# Fitting a minibinder to a putative protease/amidase

The site considered here, on a putative intracellular protease/amidase from Alteromonadales, poses a mixed chemical problem. Aromatic rings and charged side chains lie beside glycine-rich stretches of exposed backbone, so a binder must cover nonpolar surface while accommodating the polar groups it buries. We follow a 76-residue minibinder through a series of mutants, comparing each with the running best. All structures and outcomes are computed predictions, and none has been confirmed by experiment.

Target sequence: MFKVIGLLWFMLLSAFTEQALANMNNSGKVLFILSADKHGYYLPEVVEPYQHIINNGYSVEFASPDGRPGRPVAYKLLSKQAQADYKIMRKNSNIDLPTPLKSIQPKDYIAFYVPGGAGPMFDLAGHPEMARLSLAFLAQDKIISAVCHGPAAFVDIKNADGNYLVSGLKVTAKSNAEEGRWARQNYAFLLQDKLQAQGAQFTYTSPGEPYVIHDNGVLTGQNPKSALPTAIVLIKLLQKDRS

Starting binder: MKLIDTEDGIEVEKDGDDYILRYRGKEARVNTKTRKLKVNYKSKNITVDLEPLLDYMYGNLLKVAKVYAKDILEKL

Here is the predicted structure of the unmutated complex.
Amino acid sequence: MFKVIGLLWFMLLSAFTEQALANMNNSGKVLFILSADKHGYYLPEVVEPYQHIINNGYSVEFASPDGRPGRPVAYKLLSKQAQADYKIMRKNSNIDLPTPLKSIQPKDYIAFYVPGGAGPMFDLAGHPEMARLSLAFLAQDKIISAVCHGPAAFVDIKNADGNYLVSGLKVTAKSNAEEGRWARQNYAFLLQDKLQAQGAQFTYTSPGEPYVIHDNGVLTGQNPKSALPTAIVLIKLLQKDRS
Amino acid sequence: MKLIDTEDGIEVEKDGDDYILRYRGKEARVNTKTRKLKVNYKSKNITVDLEPLLDYMYGNLLKVAKVYAKDILEKL
């Protein structure tokens, strides 16, 4: 009799701990959308947001336009700790073999995030799958986010009513004041100009200073220093919805 | 004129349009107009275009050049 009772309590306790672990691991998945363009994505805008998100109990999946790995740039500008974190991230994620955007089902994710670098200006701006995913996420009350040049993913997207997605929204991105000689020589447009031409209420702070804004499910950060703050605000918004 | 910035253990000298960055007995050179970092060491010739990185950093050429020079020269 006592051996049977002890086994029953052990089995009940084991089931309870498995359910608790499952609940901890069920916080949700954030999609990171990377440029696959040769001009690359800015690695510091990936590593710190990623680390913050996983430290808060969420998981991350990486996607790119055709599933090709992107070109990470500026690895050497990471701190030694962030370089170590990046190496662990590569082992623990699909960043080196991203999911193609066309294979992404919005129901599987709670938000998405687009890091910057020059790449998004070339292969995410005007991309049909960015339009599909952005509209679907917003229609499901999910946050779409981007930082620096990542908001290029939101240009040329039209709602069902024919208006631009960004029209009337308060957004930020890499400001004209922060664009240098290379950007002015190589981009087809400056991102601030394009967003404003499509009706965005573009807001920003002093060049190089962090700035993040959320408006109607669109979360944007101005520059590289805004990347971690953008992820912090994202997590706060996700936790508020779950409460 | 020789300018020494020892915070990172890198000796900096200006030579016309170039900064010469010396570390561990080796040198890198960055041109302030082209913003390319060059290292020529034995048979190796390394060039890094820093211009795109300055756009991301809203940055100081010399600060970015020191990071890349130190990393390259440590590995040679």

At the start, the binder's first helix places E51 and P52 against target W182, D55 beside G180, and Y56 against Y42, V73, G117 and A118. In the following loop, binder M57 meets target L77, and Y58 meets E178 and P207. The second helix rests on target K76 and L77. Edits always refer to the binder.

## Mutant 1: P52Y

P52Y ranks better than the starting design. Proline touches only target W182. Tyrosine keeps that contact, reaches V73 and A118, and hydrogen-bonds to the backbone of H39 and A118, although binder Y56 loses its own contact with V73. A ring with a polar tip probably suits this spot because it can both cover nonpolar surface and satisfy backbone groups. This mutant becomes the running best.

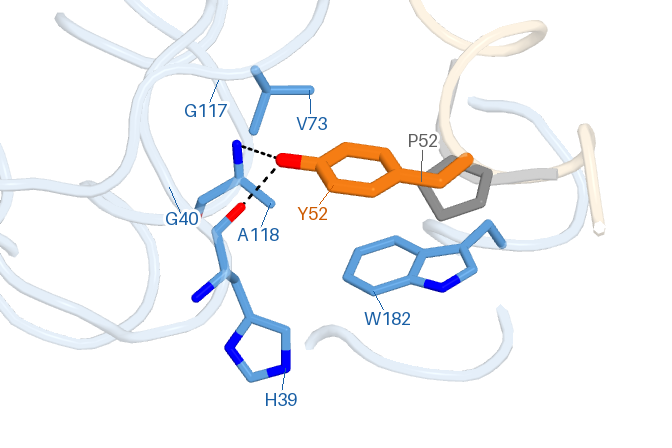
P52Y near target H39, V73, A118 and W182, with the old side chain gray, the new one orange and target residues blue. Here and below, any dashes link polar atoms that lie close in one sampled model; the description keeps to bonds found in a majority of the models.

## Mutant 2: E51P, D55E, Y56F and Y58W

With E51P, D55E, Y56F and Y58W together, the modelled interface deteriorates sharply, and the binder can no longer be placed reliably. The edits remove the charge that pairs with target R181, lengthen the aspartate beside G180, delete the hydroxyl at 56 and enlarge the ring against P207. Proline may also strain the helix, but no single edit can be blamed.

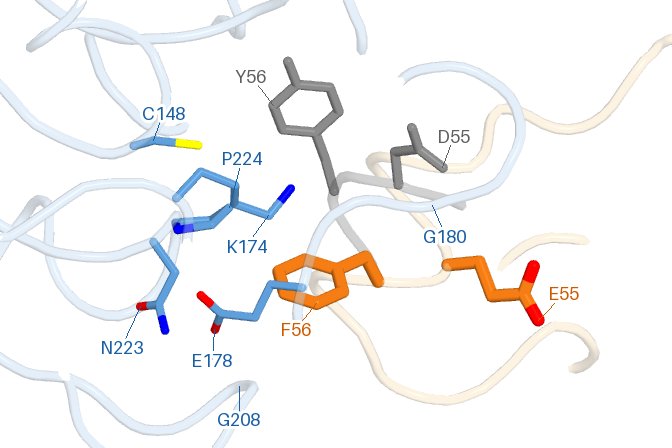
Y56F and D55E, overlaid on the earlier design's pose, near target C148, K174, G180 and P224.

## Mutant 3: E51Y

E51Y ranks worse. Glutamate lies against target R181 and W182 and forms a salt bridge with R181. Tyrosine touches both residues but gives up the bridge. A new hydrogen bond from binder Y58 to target E178 and a contact between D55 and W182 do not compensate. The lost charge or the rigid ring could be responsible.

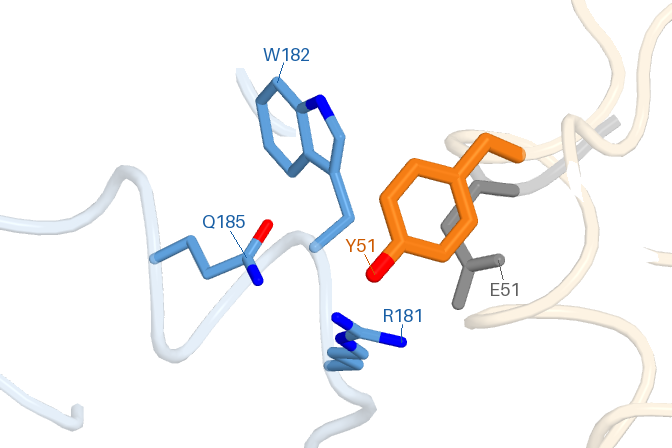
E51Y beside target R181, W182 and Q185.

## Mutant 4: K33L, Y52P, M57I and Y58N

The combination of K33L, Y52P, M57I and Y58N is disfavored by the calculation. Restoring proline surrenders the tyrosine's hydrogen bonds and leaves only target W182 in contact. Binder residue 33 loses its backbone hydrogen bond to R181, I57 only grazes Y42 and L77, and N58 scarcely reaches P207 and G208. Undoing the first edit plausibly contributes, though contacts thin at every edited position.

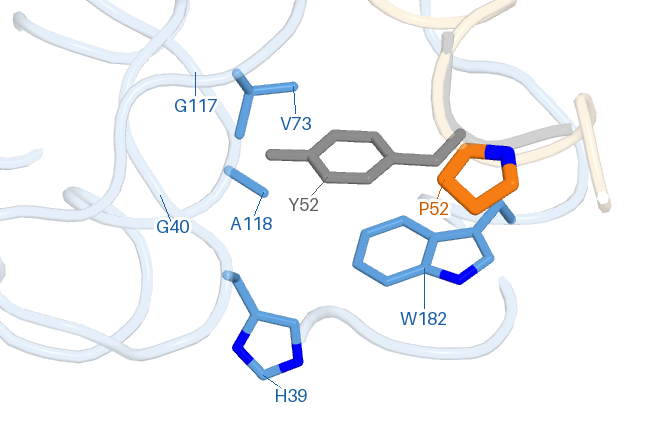
Y52P near target H39, V73, A118 and W182.

## Mutant 5: Y56F

Y56F alone is predicted to be very harmful, leaving no dependable model of the complex. In the running best, binder Y56 lies against target Y42, G117, C148 and P224, and hydrogen-bonds to H149, Y187 and the backbone of G117 and A118. Phenylalanine keeps the ring but lacks the hydroxyl, which suggests that this version of the binder relies on that polar anchor.

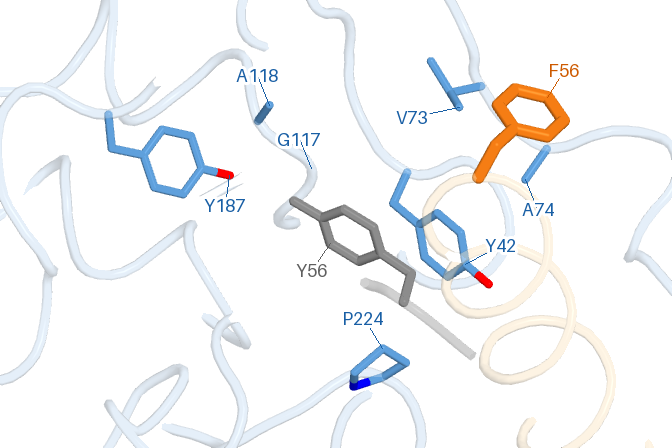
Y56F, overlaid on the earlier design's pose, among target Y42, G117, A118, Y187 and P224.

## Mutant 6: M57L

M57L ranks far worse, and the binder's position becomes uncertain. Methionine rests against target L77, a contact that leucine might seem equally able to make. Leucine, however, is shorter and forks nearer the backbone, so shape may matter more here than hydrophobicity.

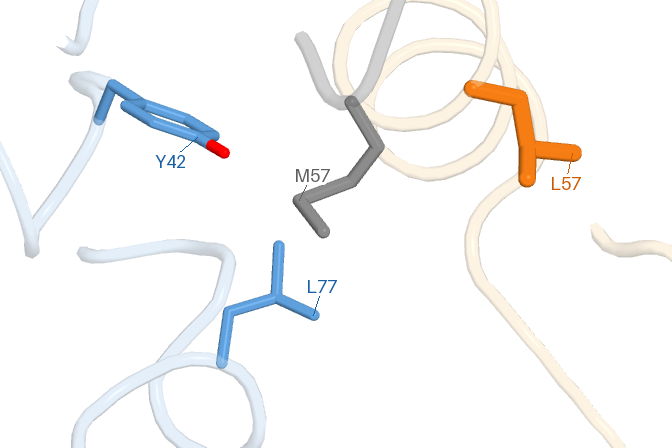
M57L beside target Y42 and L77.

## Mutant 7: E51M

E51M is predicted to be harmless, ranking about level with the running best, and is not carried forward. Methionine loses the salt bridge but still lies along target R181 and W182, while binder D55 gains contact with W182. The charge thus appears dispensable if a long, flexible chain covers the same surface, which points to the ring as the likelier difficulty in E51Y.

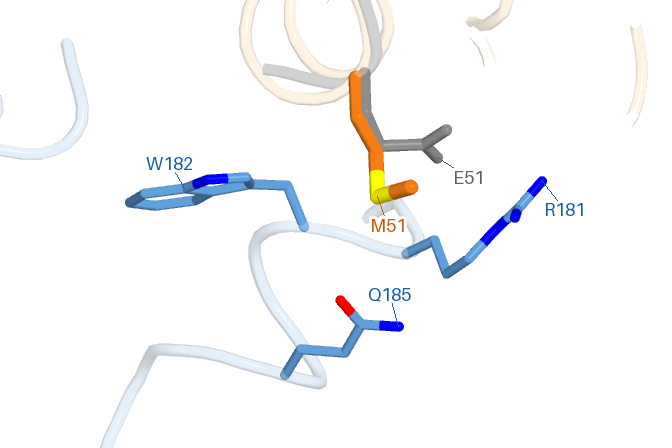
E51M beside target R181, W182 and Q185.

## Mutant 8: E51A

The modelled interface deteriorates with E51A. Alanine loses target R181 and only brushes W182. Since methionine also lacks a charge yet is tolerated, the cost probably comes from leaving these two large side chains uncovered.

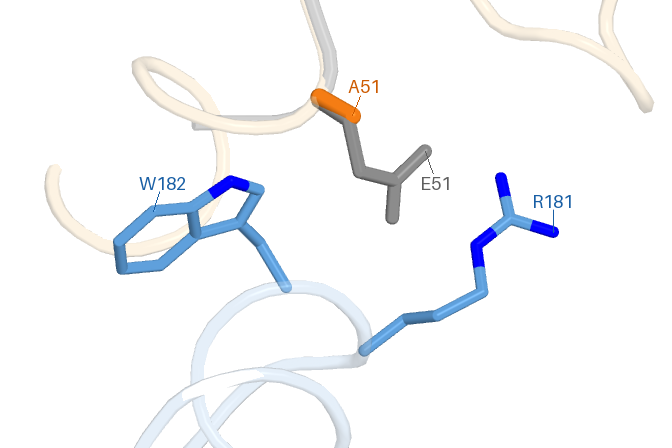
E51A beside target R181 and W182.

## Mutant 9: Y58F

Y58F is strongly disfavored, and the calculation finds no trustworthy binding arrangement. In the running best, binder Y58 lies against target P207 and makes no hydrogen bond to the target. These contacts do not explain why removing its hydroxyl costs so much.

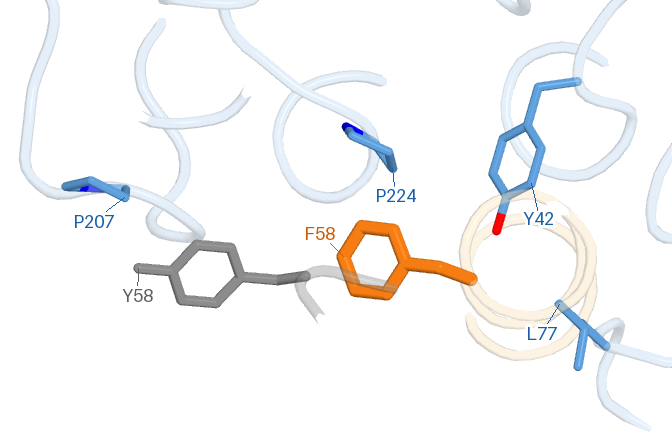
Y58F, overlaid on the earlier design's pose, near target Y42, L77, P207 and P224.

## Mutant 10: M57Q

The M57Q mutant is predicted to bind more tightly. Glutamine preserves the contact with target L77 and adds a hydrogen bond to Y42, probably because it combines a methionine-like reach with a polar end. Nearby, binder Y52 gains contact with target H39, D55 with W182, and Y56 with H149, while Y58 leaves P207. The running best now carries P52Y and M57Q.

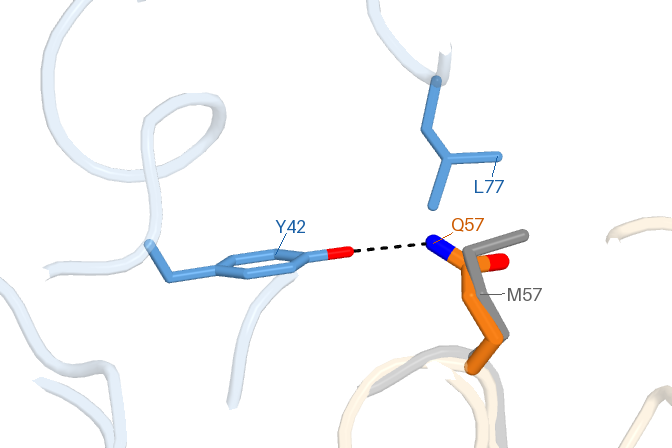
M57Q beside target Y42 and L77.

## Mutant 11: E51M with Q57 present

In this new background, E51M again leaves the ranking essentially unchanged. Methionine covers target R181 and W182 without the salt bridge, as before. Elsewhere, binder Y58 gains a hydrogen bond to target E178, and Y56 loses one to Y187. The running best keeps its glutamate.

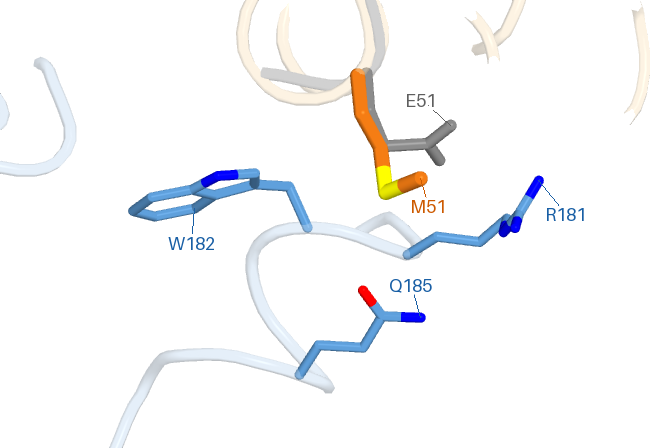
E51M near target R181, W182 and Q185.

## Mutant 12: E51G

E51G ranks far worse. Without a side chain, this position loses target R181 and hardly meets W182, and a new contact between binder R35 and R181 does not make up for it. As with alanine, lost coverage is a likely cause, and glycine's flexibility may also loosen the helix.

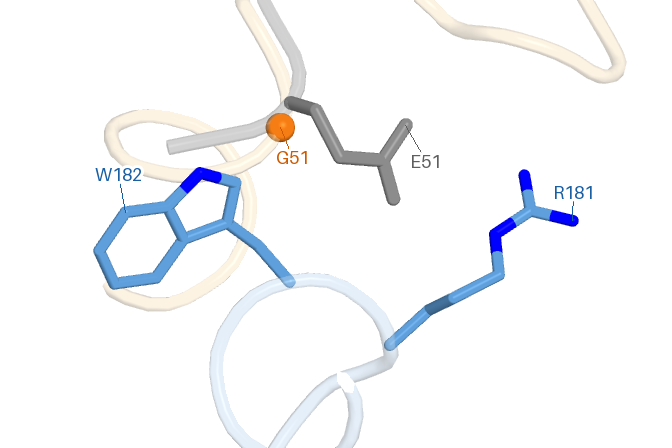
E51G beside target R181 and W182.

## Mutant 13: Q57V

Q57V is predicted to be severely harmful, with no reliable placement of the binder. Valine cannot make glutamine's hydrogen bond to target Y42 and has less reach toward L77. Methionine manages without that bond, so valine's short, branched shape probably contributes, consistent with the result for leucine.

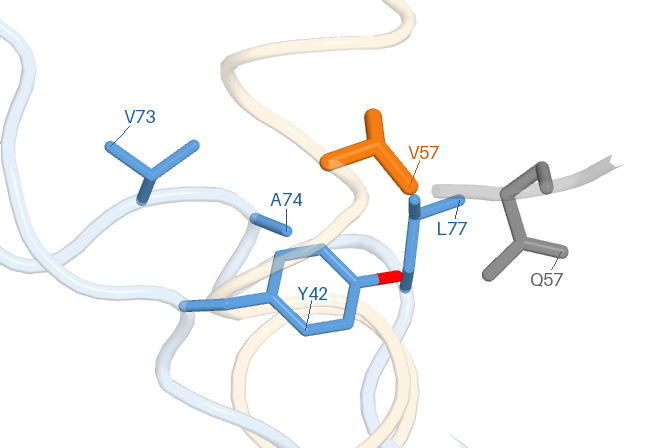
Q57V, overlaid on the earlier design's pose, near target Y42, V73, A74 and L77.

## Mutant 14: R35Y, E51M, Y56F and Y58G

With R35Y, E51M, Y56F and Y58G together, the modelled interface improves. Binder R35 holds a positive charge close to target R181, whereas Y35 rests against that arginine without the repulsion. M51 covers R181 and W182. F56 loses the tyrosine's hydrogen bonds but keeps its contacts with Y42, G117, C148, H149 and P224. G58 gives up contacts with G208 and P224 and makes no lasting new ones.

Y56F, so costly in mutant 5, is therefore acceptable in this company. Perhaps Q57 supplies another polar anchor, or glycine lets the loop settle differently. E51M alone is neutral, and the other edits are not isolated in this background, so the credit belongs to the set. All four enter the running best.

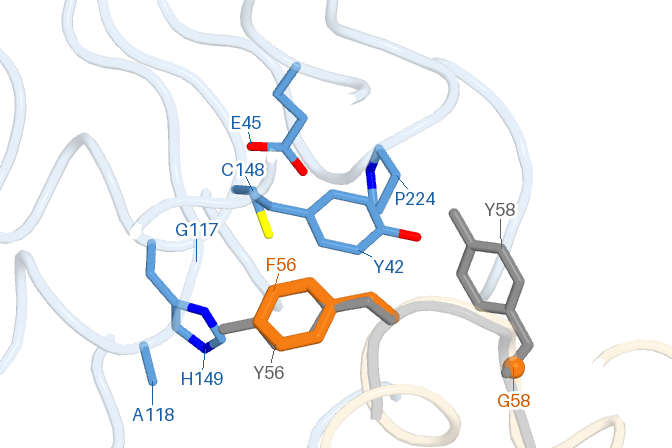
Y56F and Y58G near target Y42, G117, C148, H149 and P224.

## Mutant 15: D55S

The D55S mutant is predicted to bind much more weakly. Aspartate touches target G180 and W182 and hydrogen-bonds to the backbone from G180 through A183, where a helix begins. Serine retains only the bond to A183 and the one from its own backbone to K174. Binder Y52 also loses its contact with H39 and its bond to A118. A carboxylate suits the exposed amides at the start of a helix, a benefit that apparently outweighs repulsion from nearby target E179.

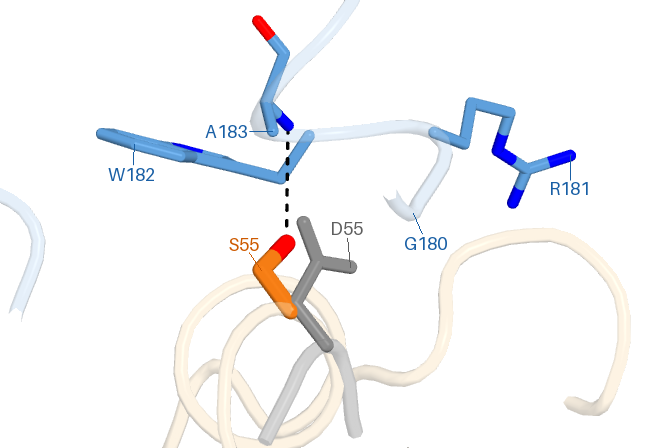
D55S beside target G180, R181, W182 and A183.

## Mutant 16: Y52P, F56Y, Y68F and D71R

Combining Y52P, F56Y, Y68F and D71R ranks far worse and yields no credible complex. Proline removes the ring that spans target H39, V73, A118 and W182, while position 56 regains a hydroxyl and position 68, against K76 and L77, loses one. D71R replaces a salt-bridge partner of K76 with a like charge. The edits at 52 and 71 are plausible culprits, but their effects cannot be separated from the rest.

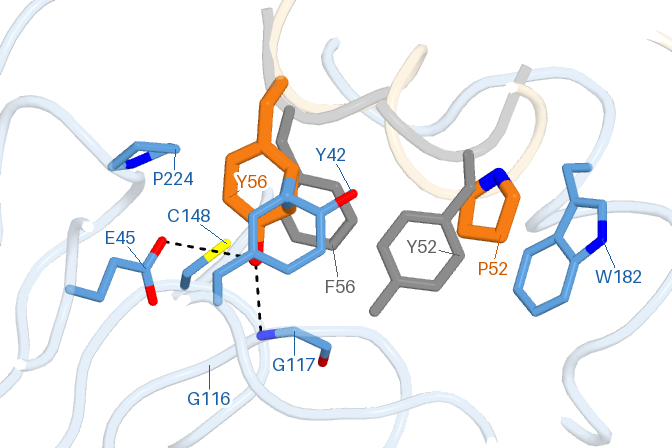
F56Y and Y52P near target Y42, G117, C148, W182 and P224.

## The final design

Mutant 14 is the best design overall. It carries R35Y, E51M, P52Y, Y56F, M57Q and Y58G, ranks far better than the start, and has a confidently predicted interface.

Final binder: MKLIDTEDGIEVEKDGDDYILRYRGKEARVNTKTYKLKVNYKSKNITVDLMYLLDFQGGNLLKVAKVYAKDILEKL

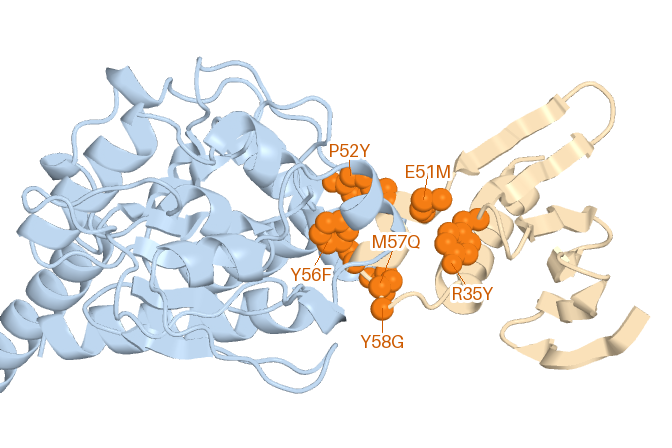
The whole final complex, with the target pale blue, the binder pale orange and the side chains that differ from the start as orange spheres.

## What this target wants from a binder

The predictions favor an interface centered on the binder's first helix and the following loop. Position 51 needs a long, flexible side chain, glutamate or methionine, over target R181 and W182. Position 52 favors tyrosine reaching the backbone of H39 and A118, and position 55 favors aspartate against the backbone of G180 to A183. Position 56 holds an aromatic ring among Y42, G117, C148 and H149, while glutamine at 57 links Y42 and L77. Binder L53 on target A74, and V67, Y68 and D71 around K76 and L77, complete the modelled surface, although none is tested alone.

The calculations disfavor alanine, glycine or tyrosine at 51, proline in place of Y52, serine at 55, and leucine or valine at 57. Removing the hydroxyl alone at 56 or 58 is also strongly disfavored in the background tested. F56 and G58 are favored only as part of a set with Y35 and M51, with Q57 already present, and should not be assumed to transfer singly.